Changing a minibinder against a DUF4440 domain-containing protein

The target is a DUF4440 domain-containing protein.

Target sequence: MRLALLYAEDASVLLPTGQTLRGRDAIAAYYSKLPAVKERDRRRIGPRKFFFFPPVVHATATASGRHGEKHSFLDILVQQSDGSFLFSFSSWTLR

Starting binder sequence: KKKKKKKEEEKNSYLYYIALEMLDIFKEFKKFAKAILKAMKKGGGKIPDPIQKALNLYMPPVTDPSDVKKVIKLLDKNIEIVEDLLDS

Every structure described here, and every gain, loss or tie, is computed rather than measured.

1. Problem: Binder A19, in helix 2, rests against target L3, while loop residue M59 grazes target F52 and F53. What does A19V/M59L do? Solution: Predicted binding is weaker, so the starting design stays. The mutant cannot be placed on the target with confidence, which leaves no contacts to explain the drop or to assign it to either change.

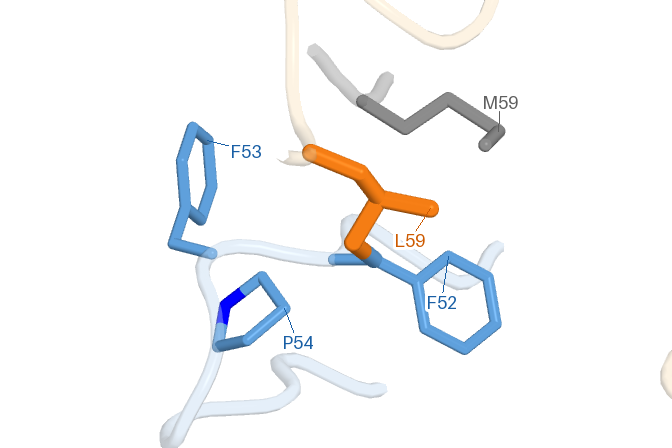
The M59L change is shown with the old side chain in gray, the new one in orange, and target F52, F53 and P54 in blue. Here and below, any dashes link polar atoms that lie close in one sampled model; some don't hold up in repeat predictions, and the text doesn't count them.

2. Problem: Binder Y58, in helix 3, lies against target F51 and shares a backbone hydrogen bond with target F52. Binder L74, in helix 4, touches target G83. How does Y58F/L74M compare with the start? Solution: It ranks about level and is not kept. F58 preserves both interactions, which suggests that the tyrosine hydroxyl is dispensable. M74 reaches target S84 as well as G83, with no evident net benefit.

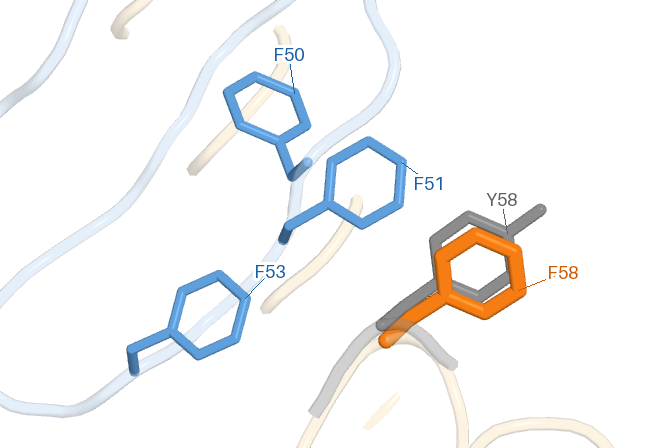
Y58F is shown beside target F50, F51 and F53.

3. Problem: Binder Y17, in helix 2, contacts target V37 and R42 and hydrogen bonds to both the backbone and side chain of target R43. What follows when Y17F removes its hydroxyl? Solution: Predicted binding is about the same, and tyrosine stays. F17 retains only the contact with target R42, so the bonds to R43 appear to add little, perhaps because water can satisfy the same groups.

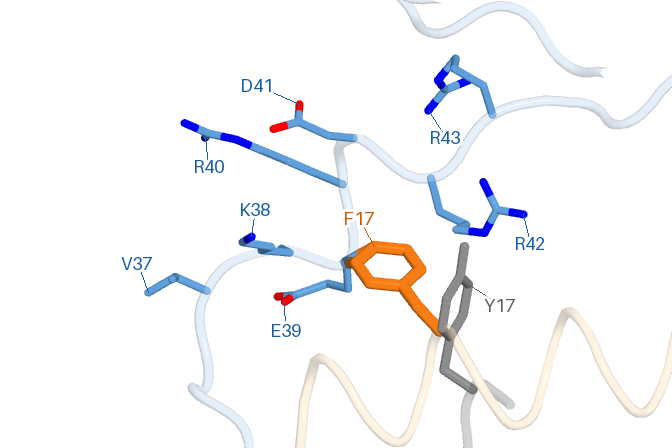
Y17F is shown along the target stretch from V37 to R43.

4. Problem: Binder N12, in the loop before helix 2, only brushes target A36. Binder L15, within that helix, sits against target L3 and Y31. How does N12M/L15E fare? Solution: The mutant ranks higher and becomes the best design so far. M12 forms a backbone hydrogen bond with target V37 and lies against V37 and E39, while E15 keeps the leucine's partners. Binder K11 also gains contact with target A36 and K38. A better seated loop is a plausible reason, although neither change is tested alone.

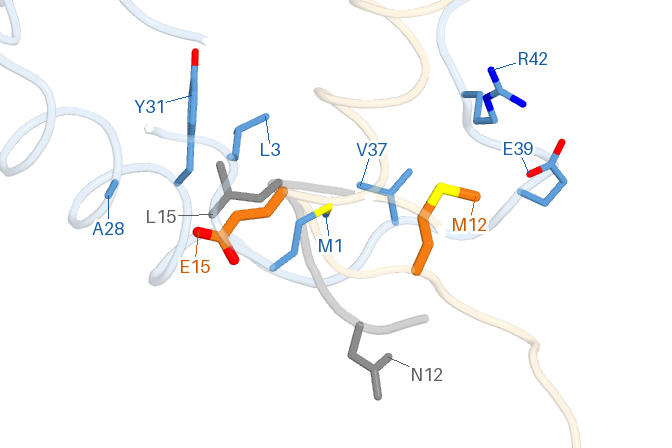
N12M and L15E are shown with target residues including L3, Y31, V37 and E39.

5. Problem: Binder L85, near the end of helix 4, touches target L6. What is the effect of L85I, which moves the branch in its side chain? Solution: The ranking hardly moves, and L85 is retained. I85 reaches target M1 and R2 in addition to L6. Those extra contacts lie at the tip of the target chain, where flexibility may limit their value.

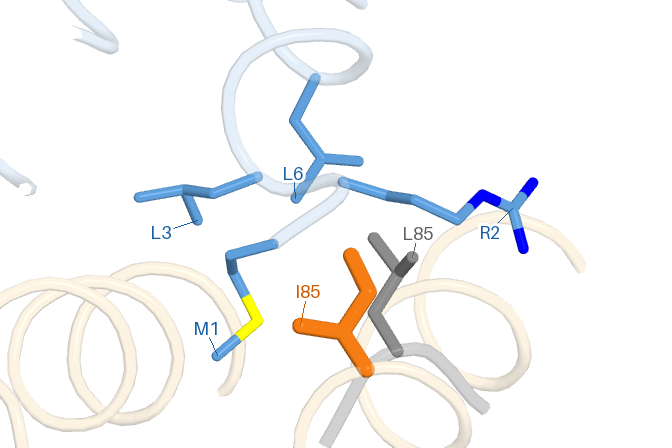
L85I is shown next to target M1, R2, L3 and L6.

6. Problem: Binder loop residue E10 has only glancing contact with target K38 and E39. What happens when E10R reverses its charge? Solution: Predicted binding is essentially unchanged, so the change is dropped. R10 makes a backbone hydrogen bond with target E39, but no salt bridge appears. A bond between backbones needs no particular side chain, which may explain the indifference to charge.

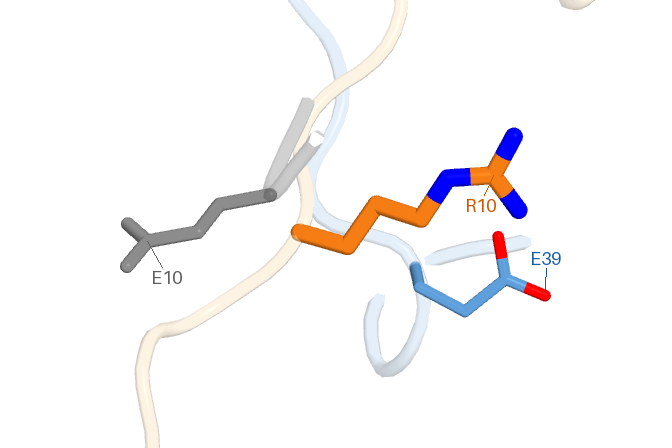
E10R is shown with target E39.

7. Problem: Binder L86, in helix 4, has no lasting contact with the target. Where does L86E rank? Solution: It ranks lower than the best design so far, and leucine stays. E86 makes no steady contact either. Elsewhere, binder E15 gains target S32 and binder M22 loses target L3, shifts that do not clearly explain the result. Leucine may help hold the binder's own helices together, a role poorly suited to a charged residue.

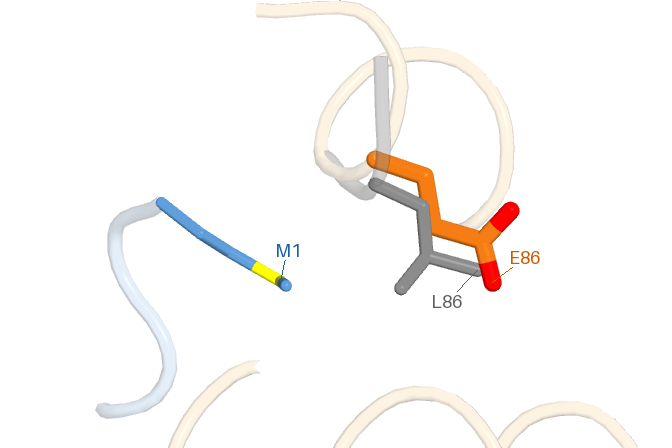
L86E is shown with target M1.

8. Problem: Binder L74 meets target G83, just after the target loop containing S81 and D82. What comes of L74N? Solution: Predicted binding is stronger, and the change is carried forward with N12M/L15E. N74 still touches target G83 and now hydrogen bonds to its backbone. Glycine offers no side chain for leucine to nestle against, so a small amide that can pair with the main chain is probably a better match.

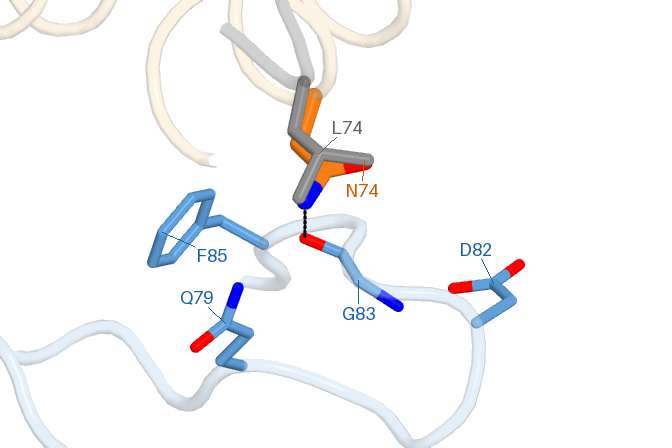
L74N is shown among target Q79, D82, G83 and F85.

9. Problem: In the best design so far, binder E10 and M12 form backbone hydrogen bonds with target E39 and V37, respectively. M12 also contacts target V37, E39 and R42. How does the loop respond to E10Y/M12W? Solution: The mutant ranks about the same and is set aside. Y10 only skims target V37 to E39, whereas W12 keeps the backbone bond and the contacts with target E39 and R42. The loop seems to accommodate aromatic rings without profiting from them.

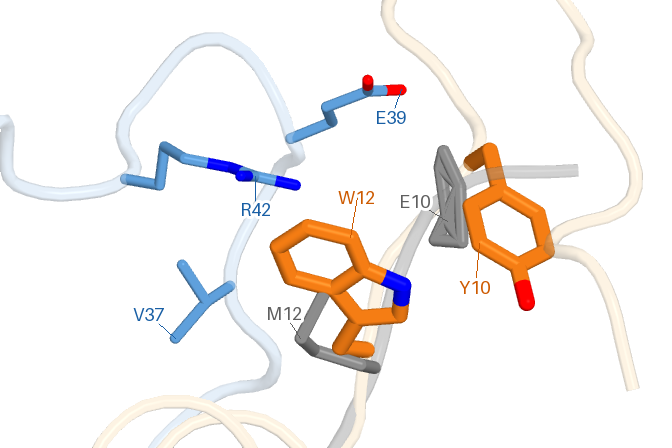
E10Y and M12W are shown near target V37, E39 and R42.

10. Problem: Binder F26, in helix 2, presses against target L77 and F87. What does F26N do to predicted binding? Solution: It becomes far weaker, and phenylalanine stays. N26 has no stable contact with the target. A short polar side chain probably cannot fill the space left by the ring or complement these nonpolar partners. With only one change made, the large loss can be traced to this position.

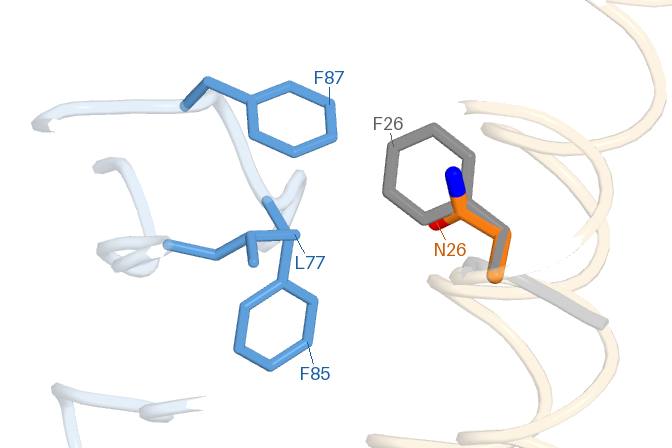
F26N is shown with target L77, F85 and F87.

11. Problem: In helix 2, binder E28 touches target R48 and F50, forming a salt bridge with R48 and a hydrogen bond to its backbone. Binder F32 also touches target F50. How does E28D/F32V compare? Solution: The ranking is much the same, and neither change is kept. D28 loses the bond to the backbone but retains the salt bridge and both contacts, while V32 meets target F50 and F52. Preserving the charge at one site and the nonpolar character at the other may be enough.

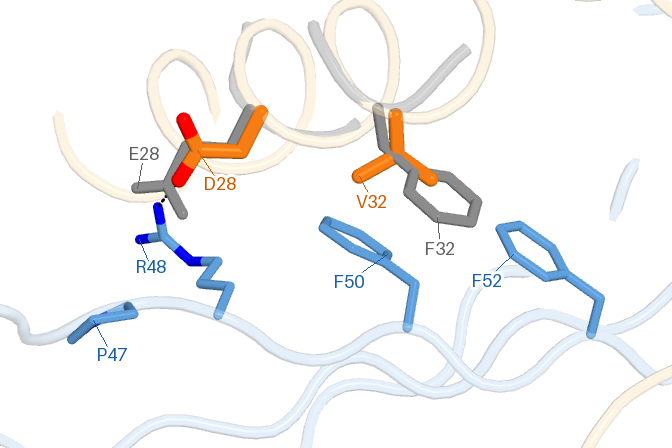
E28D and F32V are shown beside target P47, R48, F50 and F52.

12. Problem: Binder loop residue K11 lies along target A36 and K38, and binder V82, in helix 4, contacts target L6. What is the outcome of K11E/V82P? Solution: This mutant ranks far lower and is discarded. E11 keeps the same partners, but P82 loses target L6 and merely grazes target R2. Proline lacks the backbone NH that helical hydrogen bonding requires, so a disturbed helix 4 is a likely cause, though K11E cannot be excluded.

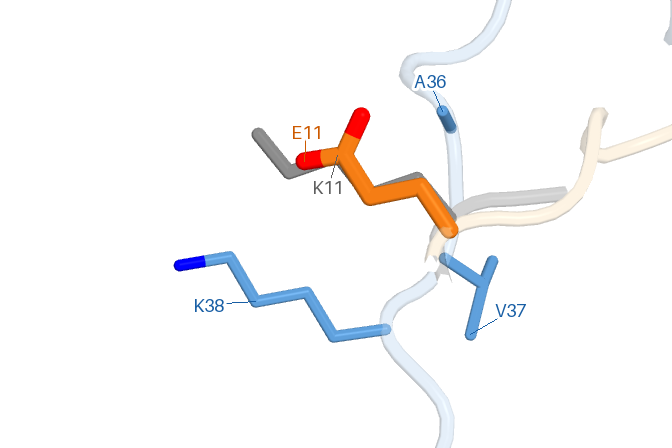
K11E is shown alongside target A36, V37 and K38.

13. Problem: Binder M12 contacts target V37, E39 and R42, with a backbone bond to V37. Binder E21, in helix 2, forms a salt bridge with target R43. What does M12L/E21K bring? Solution: Predicted binding holds about steady, and the pair is not adopted. L12 keeps only the backbone bond. K21 touches target I45 and forms a salt bridge with target D75, while binder Y17 loses its hold on target R43. With both charges available nearby on the target, one bridge may stand in for the other.

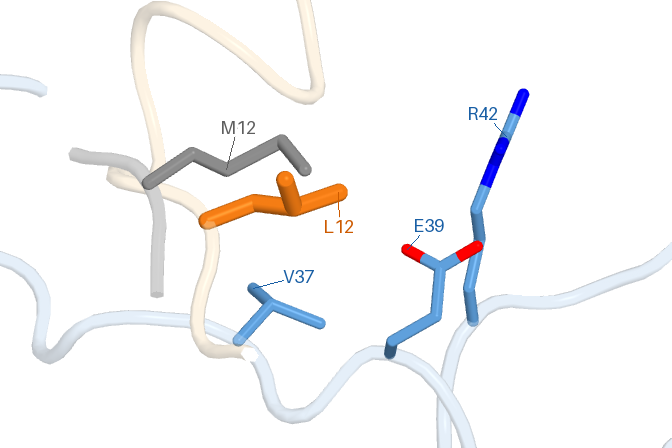
M12L is shown with target V37, E39 and R42.

14. Problem: Binder I18, in helix 2, sits against target L3 and Y31, and binder N74 hydrogen bonds to the backbone of target G83. Where does I18Q/N74G rank? Solution: It ranks higher, and both changes join the best design so far. Q18 keeps the isoleucine's partners. G74 gives up the hydrogen bond and only brushes target D82 to S84, but binder K70 now bonds to the backbone of target S81 and touches G83. Binder F26 also gains target L6. Removing a side chain may let helix 4 settle against the target loop, although the share due to each change is unknown.

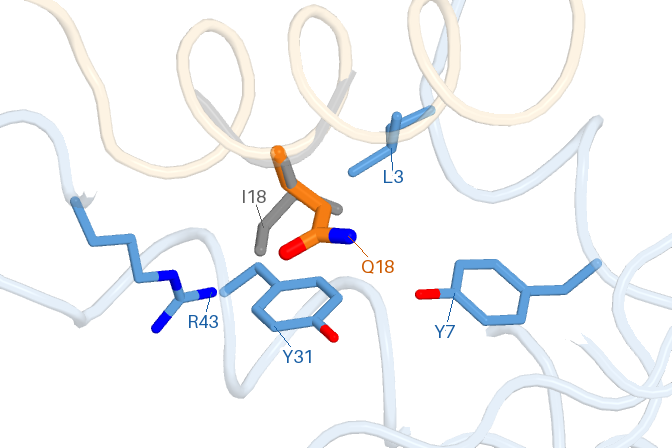
I18Q is shown among target L3, Y7, Y31 and R43.

15. Problem: Binder E9, in helix 1, forms a salt bridge with target R40, while binder G74 lightly touches target D82 to S84. How does E9Y/G74L fare? Solution: Predicted binding is much weaker, so E9 and G74 remain. Y9 has no steady target contact. L74 touches target G83, but binder K70 loses target S81 and G83, and binder F26 loses target L6. The missing bridge, renewed bulk at position 74, or both could be responsible. A new salt bridge from binder D24 to target R42 evidently does not compensate.

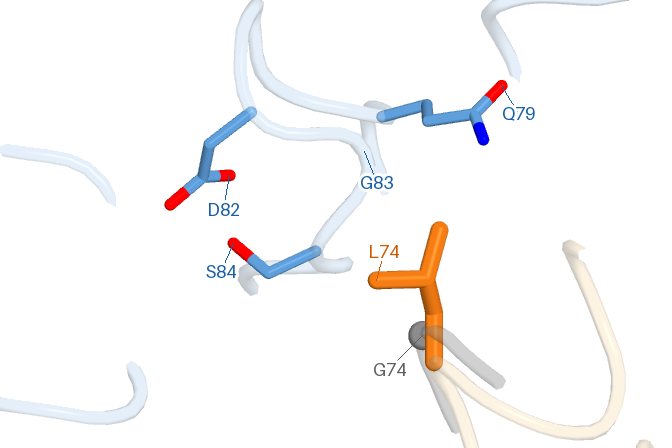
G74L is shown near target Q79, D82, G83 and S84.

16. Problem: Binder E8, in helix 1, skims target K38 to R40. Binder M22, in helix 2, nestles among target L3, L6, Y7 and F87. What results from E8W/M22L? Solution: The mutant ranks lower and is not kept. W8 lies against target R40 and forms a backbone hydrogen bond with it, while L22 retains target L6 and F87 but loses L3 and Y7. Branched leucine may fit this patch less well than the longer, flexible methionine, although the tryptophan could also contribute.

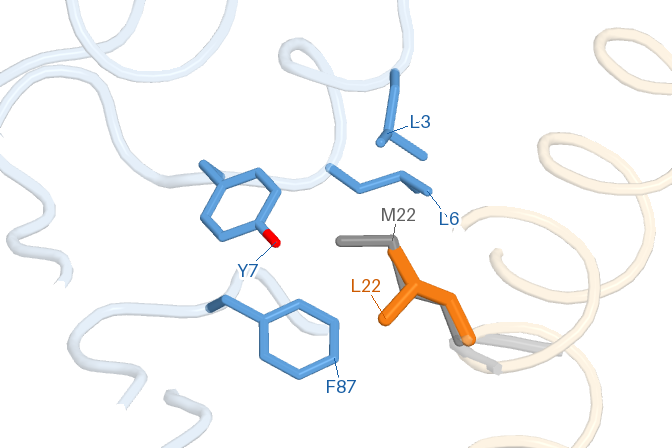
M22L is shown with target L3, L6, Y7 and F87.

17. Problem: Early in helix 2, binder Y14 contacts target Y31, L34 and V37, and binder E15 contacts target L3, Y31 and S32. What is the effect of Y14A/E15A? Solution: There is little difference in predicted binding, and the best design so far stands. A14 keeps only target L34, and A15 touches target M1. Binder Q18 gains a hydrogen bond to target Y31, which may offset the lost contacts. Alternatively, the two larger side chains may simply contribute little.

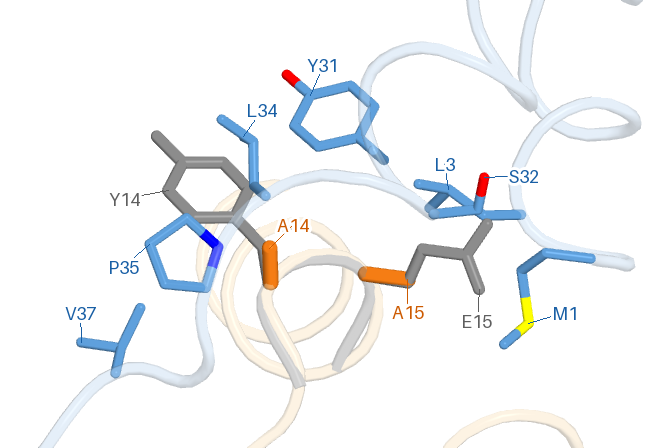
Y14A and E15A are shown with target residues including M1, L3, Y31, S32, L34 and V37.

The best design overall is mutant 14, which differs from the start by N12M/L15E/I18Q/L74G. It ranks far higher than the starting design, and its interface is predicted with confidence.

Final binder sequence: KKKKKKKEEEKMSYEYYQALEMLDIFKEFKKFAKAILKAMKKGGGKIPDPIQKALNLYMPPVTDPSDVKKVIKGLDKNIEIVEDLLDS

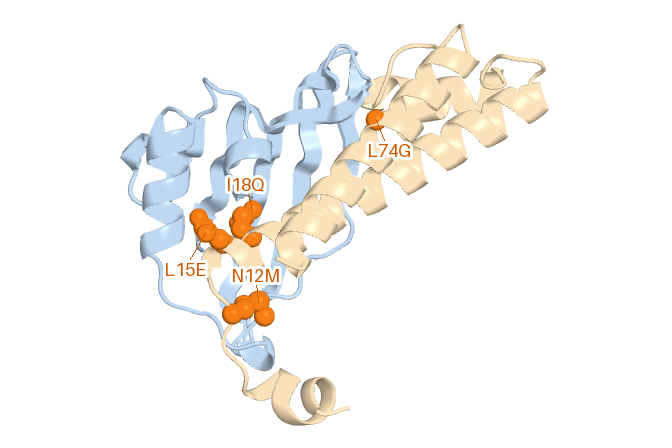
The whole final complex is shown with the target in pale blue, the binder in pale orange, and the side chains that differ from the start as orange spheres.

The predictions favor a binder whose helix 2 presents large nonpolar side chains to target L3, L6, Y7, L77 and F87. The clearest case is binder F26, and a paired change also supports methionine at 22. Binder I25 and F29 extend this surface in the model, though neither is tested. Binder Y58 pairs its backbone with target F52, and phenylalanine appears to serve equally there.

Around that core, the favored designs engage the target's backbone. Binder position 12 bonds to target V37 whether it holds methionine, leucine or tryptophan. Position 74 does best with something small: asparagine bonds to target G83, while glycine accompanies a bond from binder K70 to target S81. Acidic residues at binder positions 9 and 28 pair with target R40 and R48 and appear worth keeping, as does glutamine at 18. Binder positions 10, 14, 15, 17, 21, 32 and 85 tolerate the alternatives tried.

The predictions argue against a short polar residue at binder position 26 and against glutamate at 86, even though the latter makes no steady target contact. With less certainty, because these changes come in pairs, they also favor avoiding proline within helix 4, a bulky nonpolar residue at 74, leucine at 22, and the combination A19V/M59L.